# Fitting an antibody to a charged, strand-rich surface

A surface of exposed strands and charged loops poses a chemical problem. Its polar groups are already well served by water, so a binder must replace that water with accurately placed hydrogen bonds and complementary charges. The target here was a LytTR family DNA-binding domain-containing protein from Bacillota, and the binder was an antibody Fv. All structures and effects described are predictions from models, and none has been checked by experiment.

Target sequence: MINFDDIVMFEKNSRAVNLYTKDHDIIKFYENFDDLDSRIPPNFFKTYKSYIVNLKLIHKVIPTSKSSLEIKFINFQESATLSK

Starting Fv: VH: EVQLVESGGGLVQPGGSLRLSCAASGFTISTGLMHWVRQAPGKGLEWVSAISPKLGTTYYADSVKGRFTISRDNSKNTLYLQMNSLRAEDTAVYYCARPPPSNPRGGWLFAVWGQGTLVTVSS VL: DIQMTQSPSSLSASVGDRVTITCQASQDIWDELNWYQQKPGKAPKLLIYDATKLHTGVPSRFSGSGSGTDFTFTISSLQPEDIATYYCQQTERRNVTFGQGTKVEIK

Predicted structure:
């Protein structure tokens, strides 16, 4: 069982979802991203298509282009992309 | 008081195997990432492998994937590196390392190191 | 992979001198840059993390600066016990990488 507070982000990779934890675990499962987004706490935010991020764990938000940002997390090497 | 002590290094022929151990004291190895980092004689540092604290998710450098297996035994508070199909380029001092005690979940920052154990792969 | 290039490869300086080592990343790593000291025959020791922050117990003569791709490590007044090889390390990506090292010697 994984507490929501320990989840850093969900990443959509083809048909799979990769769940990344604060303890650097990666858990793969299959689910529609919109369905997933509807069932998780409001401190999670869906980016354009590829990520659902835990707002509580964001360390920095870095401009990468006119229309996109890179989201870096506290004590974590993986990142997410936020589009307009 | 936090200590890491590596053992199991030695001389081995190419194609051979060794298992390294890293005994931890002063902290519980299942509370943060644990790492192996190596240094070839006269060369710089190369990260080799990591294992996560809870589910044991493993990470490997490309140079060792498929040949090395990181593991731990929480009851013995000991980290392991099983090295198979050894090559001359695997010759190095192998260190175990961990993140700062104040931030045991802090990634790939190596604040605590063991003394290292030498692995020599030679005919 | 992110490649880290240190300059110089080696240097000699006198006790009391200001010593400067640079580290360049092959791509933007923001502040995810750390510095280690390794004395001969010993394990590395963390000195500086997140480009500028001193690790606990590290003397204040050591400092770091920079962001992005260009980073500087400084020893304000070189001491005899500072003879070592110094390594930078990026932690921006999971496949962490080290610079090739800078050997510091006393004249």

Heavy- and light-chain residues carry the prefixes H: and L: and are numbered sequentially along each chain, not by an antibody scheme. Residues without a prefix, such as the histidine H24, belong to the target.

In the starting model, CDR-H2 lay along D23, H24, D25 and I27, CDR-H3 reached H24 and Q77, and CDR-L3 faced E70, K72, Q77 and E78. Each candidate was made from, and compared with, the best design so far, called the working design.

## 1. H:L55V/L:D31E

H:L55 in CDR-H2 rested against D25 and I27 and hydrogen-bonded to D25 through its backbone. L:D31 in CDR-L1 had no steady partner.

The candidate was predicted to bind more tightly and became the working design. Valine preserved the leucine's contacts, while glutamate, one methylene longer than aspartate, formed a hydrogen bond to H59. H:K54 traded its salt bridge with D23 for a backbone bond to D25. The added reach may have helped, but neither mutation was tested alone.

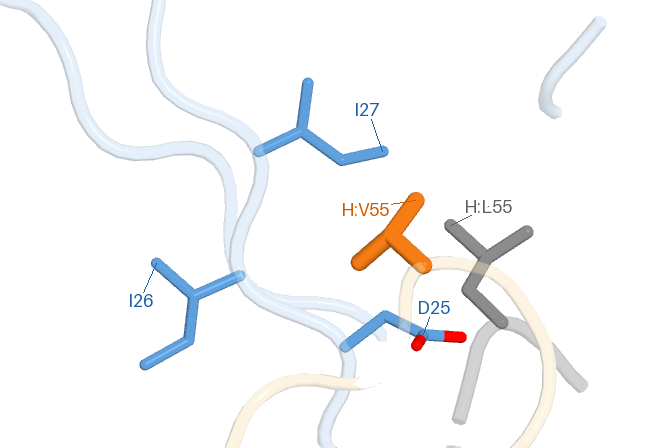
H:L55V beside D25, I26 and I27, with the old side chain gray, the new one orange and target residues blue, as in all close-ups. Throughout, dashed lines are the polar contacts of just the one model drawn; the text follows the consensus of the predictions, so the two can differ.

## 2. H:S52K/H:V55D/H:Y59S/L:E92D

H:S52 and H:V55 both hydrogen-bonded to D25, H:Y59 bonded to the backbone of H24, and L:E92 formed a salt bridge with K72.

The modelled interaction became much weaker, and the candidate was discarded. No reliable binding geometry emerged, so the cause could only be inferred. Lysine may have crowded the strand, and aspartate at H:55 would have put a negative charge beside D25.

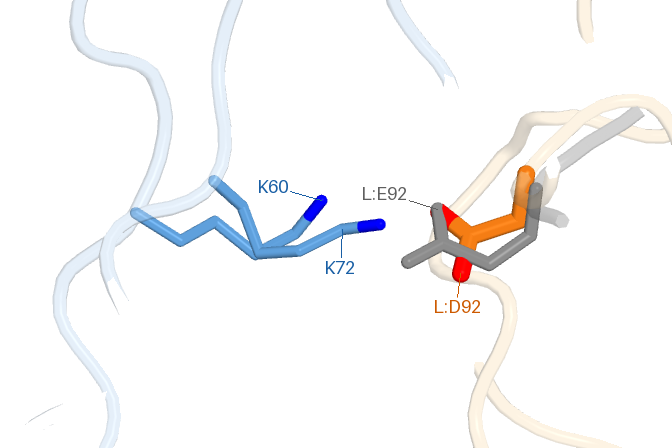
L:E92D with K60 and K72, the variant superimposed on the earlier design's pose.

## 3. H:T57Y/L:W30E

H:T57 lay against I26 and hydrogen-bonded to its backbone, while L:W30 leaned on K60.

This pair made a far poorer predicted binder and was dropped. The model could not place the antibody with confidence. A tyrosine ring could hardly reproduce the short reach from threonine to the strand backbone, although the loss of the tryptophan may also have mattered.

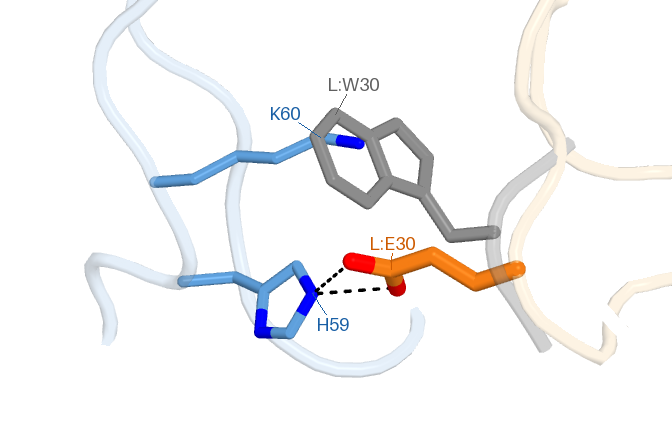
L:W30E near H59 and K60.

## 4. H:S52K/H:P53N/H:T57F/H:R105T

In CDR-H2, H:S52 bonded to D25, H:P53 contacted D23 and D25, and H:T57 bonded to the I26 backbone. H:R105 in CDR-H3 lay against N75.

Predicted binding was much weaker, and the working design stayed. The docking was too uncertain to interpret. Large side chains at H:52 and H:57 plausibly kept the loop off the strand, but no single mutation could be blamed.

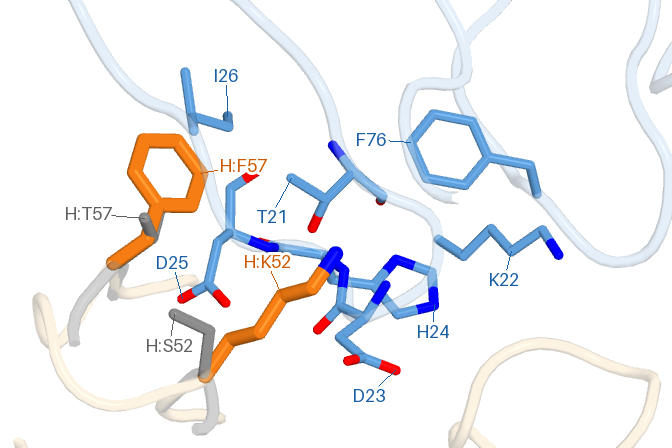
H:S52K and H:T57F beside target residues T21 to I26 and F76, the variant superimposed on the earlier design's pose.

## 5. L:W30D/L:E32N

L:W30 rested on K60, and L:E32 only grazed N75.

Together the mutations were predicted to be harmless but brought no clear gain, and they were not kept. L:D30 formed a salt bridge with K60, L:N32 found no steady partner, and L:E31 lost its bond to H59. Gains and losses may have cancelled. The tryptophan appeared replaceable, which shifted suspicion in candidate 3 toward H:T57Y.

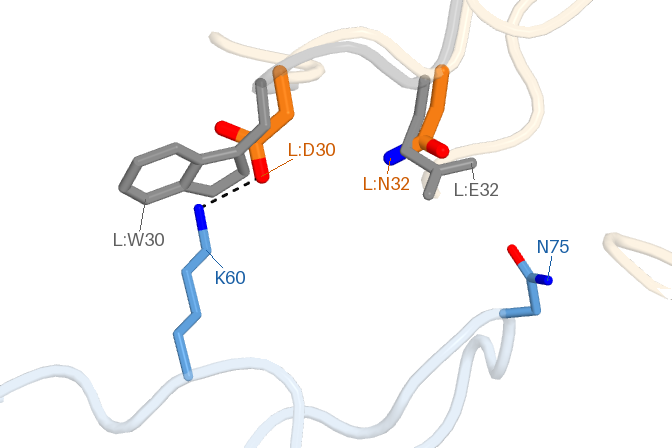
L:W30D and L:E32N with K60 and N75.

## 6. H:S52G/H:R105Y/H:W108F/L:E92D

H:S52 hydrogen-bonded to D25, and H:R105 touched N75. H:W108 lay against H24 and Q77 and bonded to both, while L:E92 paired with K72.

The modelled interaction grew stronger, and all four mutations entered the working design. Glycine hardly contacted D25, but the backbones of H:G56 and H:T57 now bonded to it, and H:K54 regained its salt bridge with D23. Removing a side chain may have let the loop settle closer.

H:Y105 covered K22 and D23 and made a backbone bond to N75. H:F108 still lay against H24 and Q77, and L:D92 paired with both K60 and K72. The gain could be credited only to the set.

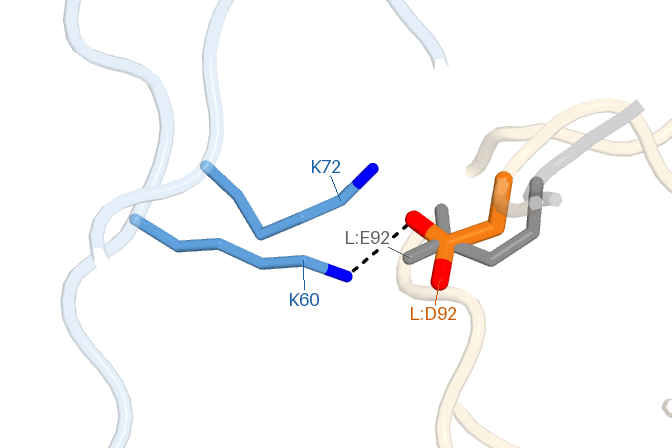
L:E92D with K60 and K72.

## 7. H:L33V/H:K54R/H:V55I/H:G107N

H:L33 in CDR-H1 rested against H24. H:K54 formed a salt bridge with D23, and both it and H:V55 made backbone bonds to D25. H:G107 merely brushed H24 and N75.

Despite its mostly conservative substitutions, this candidate was a far poorer predicted binder and was set aside. The shorter H:V33 scarcely reached H24, H:R54 failed to keep the salt bridge, and H:Y105 left D23. These losses apparently outweighed the contact of H:I55 with I27 and a new bond from H:N107 to the K22 backbone.

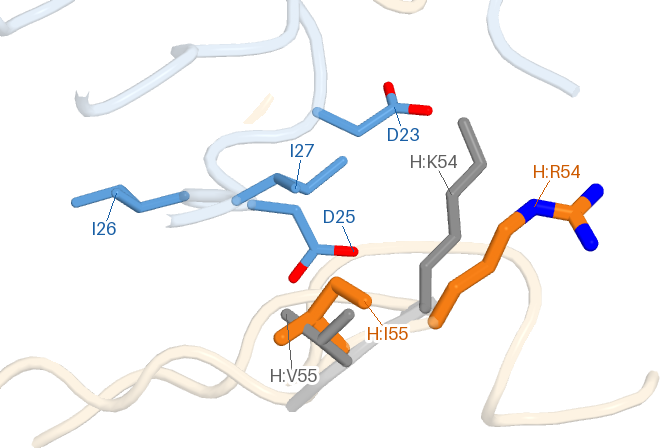
H:V55I and H:K54R near D23, D25, I26 and I27.

## 8. H:G106R

H:G106 in CDR-H3 made only a glancing contact with N75.

The mutation was predicted to be helpful and was carried forward. Arginine hydrogen-bonded to N75, and the neighbouring H:Y105 gained a backbone bond to H24. A side chain here probably helped by reaching the target's amide, and perhaps by steadying a loop that glycine had left flexible.

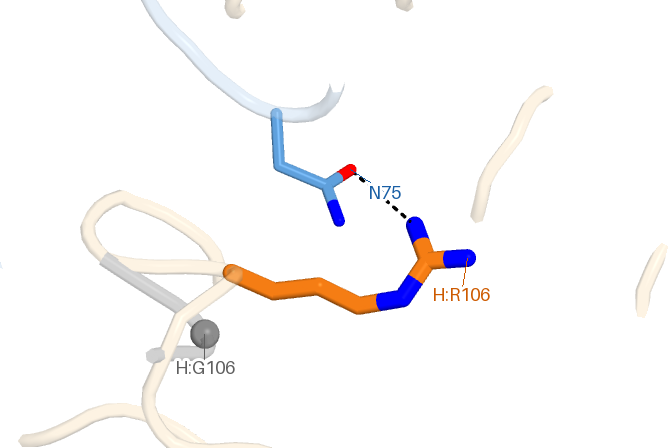
H:G106R beside N75.

## 9. L:R94G

L:R94 in CDR-L3 lay along Q77 and formed a salt bridge with E78.

This candidate was predicted to bind more weakly, so the arginine was retained. Glycine lost the salt bridge and nearly all contact with Q77, and new contacts from H:K54 to I2 and D25 did not compensate. Both the length and the charge of arginine probably suited this acidic loop.

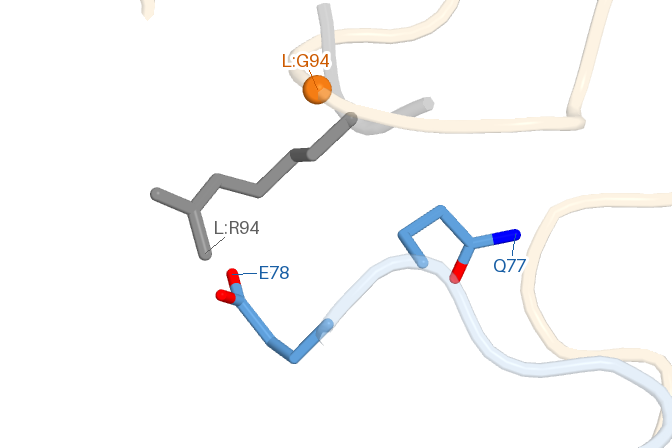
L:R94G with Q77 and E78.

## 10. H:R106N

The recently introduced H:R106 hydrogen-bonded to N75.

Predicted binding was essentially unchanged, and the working design kept arginine. Asparagine rested against N75 without the hydrogen bond. This refined the reading of candidate 8: having a side chain that met N75 seemed to matter more than the charge or that particular bond.

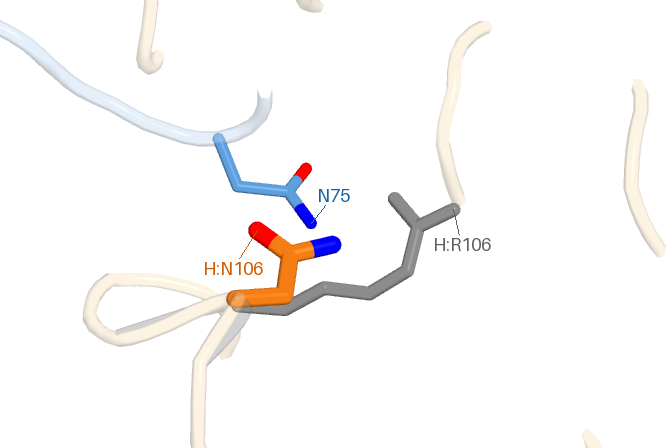
H:R106N beside N75.

## 11. H:G52T/H:V55D/H:R106G/H:F108W

H:G52 sat at the fringe of D25, and H:V55 contacted D25 and I27. H:R106 bonded to N75, while H:F108 lay against H24 and Q77.

The combination was predicted to be very harmful and was rejected. The model settled on no trustworthy arrangement. The candidate undid the gain at H:106, added bulk at H:52 and again set an aspartate near D25, any of which could have contributed.

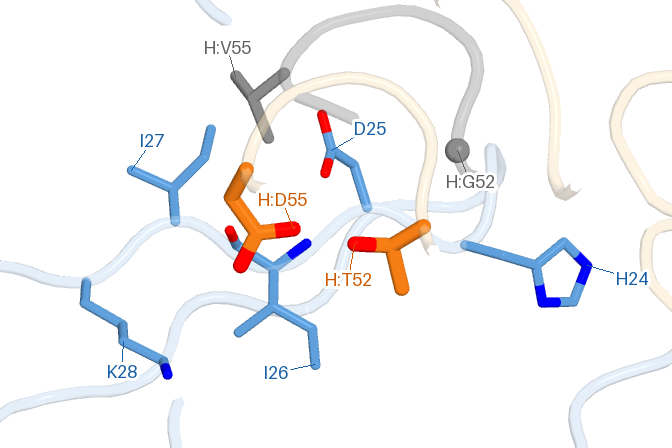
H:V55D and H:G52T beside H24, D25, I26, I27 and K28.

## 12. H:P53T/H:T57S

H:P53 rested on D23. H:T57 lay along D25 and I26, bonding to D25 through both backbone and side chain, and also to the I26 backbone.

The modelled interaction weakened sharply, and neither mutation was kept. H:T53 added hydrogen bonds to D25, and H:S57 kept most of the threonine's contacts. However, H:R106 lost its bond to N75, and H:F108 left H24. The local contacts did not explain so large a drop; proline and β-branched threonine may have been holding the loop in shape.

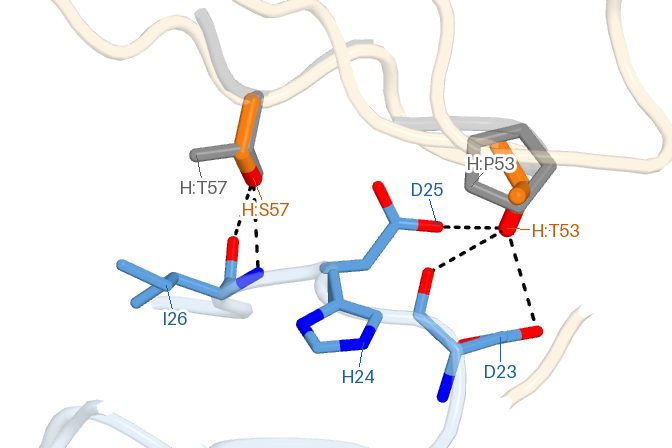
H:T57S and H:P53T along D23, H24, D25 and I26.

## 13. H:Y59S/H:F108W

H:Y59 hydrogen-bonded to the backbone of H24, and H:F108 contacted both H24 and Q77.

The result was a poorer predicted binder, which was not adopted. Serine, presumably too short, made no steady contact. Tryptophan bonded to Q77 but no longer touched H24, and the bond from H:R106 to N75 disappeared. Both mutations withdrew contact from H24, a plausible shared cause.

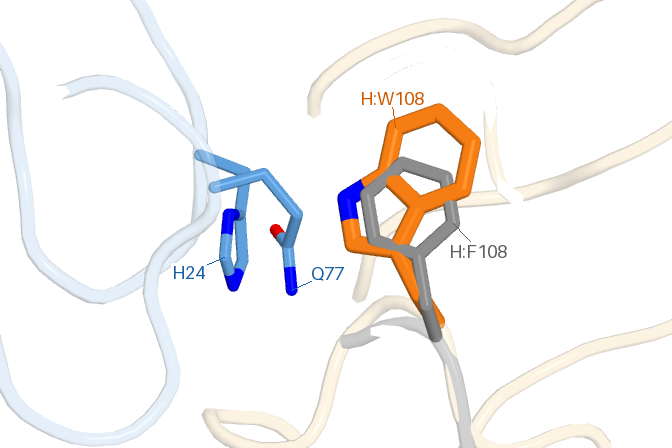
H:F108W with H24 and Q77.

## 14. H:G52T

H:G52 had almost no contact with D25, although the loop residues following it bonded to that aspartate.

This single mutation was predicted to weaken binding greatly, and glycine stayed. Threonine touched H24 and hydrogen-bonded to D25, but H:G56 and H:T57 lost their backbone bonds to D25. The branched side chain probably wedged the loop away, gaining a contact at its neighbours' expense. This mutation alone might have accounted for the outcome of candidate 11.

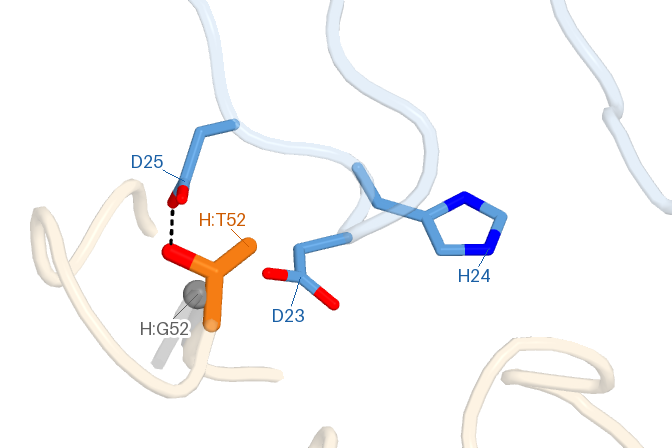
H:G52T near D23, H24 and D25.

## 15. L:T91L

L:T91 in CDR-L3 hydrogen-bonded to Q77 through its backbone.

The leucine variant was a much poorer predicted binder and was abandoned. The bond to Q77 vanished, as did the backbone bond from L:D92 to K72. Because both were main-chain interactions, the larger side chain had probably shifted the loop itself.

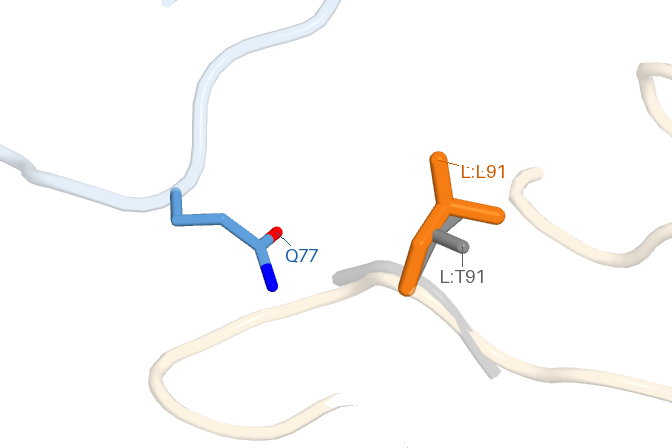
L:T91L beside Q77.

## 16. H:P53A/H:Y59R/L:R93L/L:R94Y

H:P53 contacted D23, and H:Y59 bonded to the H24 backbone. L:R93 formed a salt bridge with E70 while lying near the like-charged K72, and L:R94 paired with E78 and touched Q77.

The candidate was predicted to bind far more weakly and was not retained. H:R59 kept the bond to H24 and picked up E78, but both light-chain arginine salt bridges were gone. L:Y94 still met Q77, whereas L:L93 and H:A53 hardly reached the target, and H:F108 lost H24. Relieving the repulsion near K72 apparently could not offset these losses.

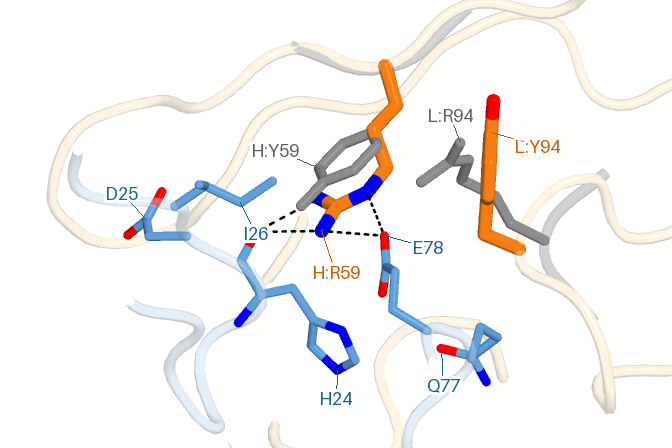
H:Y59R and L:R94Y with H24, D25, I26, Q77 and E78.

## The resulting design

Candidate 8 was the best overall, a far better predicted binder than the starting Fv, with a confidently modelled interface. It carried H:S52G/H:L55V/H:R105Y/H:G106R/H:W108F/L:D31E/L:E92D.

Final Fv: VH: EVQLVESGGGLVQPGGSLRLSCAASGFTISTGLMHWVRQAPGKGLEWVSAIGPKVGTTYYADSVKGRFTISRDNSKNTLYLQMNSLRAEDTAVYYCARPPPSNPYRGFLFAVWGQGTLVTVSS VL: DIQMTQSPSSLSASVGDRVTITCQASQDIWEELNWYQQKPGKAPKLLIYDATKLHTGVPSRFSGSGSGTDFTFTISSLQPEDIATYYCQQTDRRNVTFGQGTKVEIK

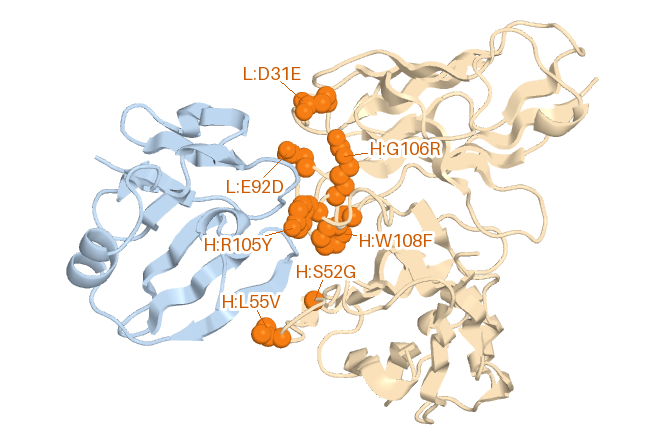
The final complex, with the target pale blue, the binder pale orange and side chains that differ from the start shown as orange spheres.

## What this target wants from a binder

The predictions favored a compact CDR-H2 whose backbone could hydrogen-bond to D25. The preferred loop had glycine at H:52, proline at H:53, lysine at H:54 facing D23, a modest aliphatic residue at H:55 and threonine at H:57. Around H24, they favored leucine at H:33, tyrosine at H:59 and aromatic rings at H:105 and H:108, with arginine or asparagine at H:106 to meet N75. Many of these preferences rested on combined mutations; the evidence at H:52 and H:106 was the most direct.

On the light chain, the models favored acidic residues toward H59, K60 and K72, arginines at L:93 and L:94 toward E70 and E78, and threonine at L:91 beside Q77. They argued against added bulk at H:52 or L:91 and against removing the side chain at L:94. Less directly, they disfavored aromatics at H:57 and aspartate at H:55. New side-chain contacts were a poor predicted bargain when they cost the backbone hydrogen bonds of neighbouring residues.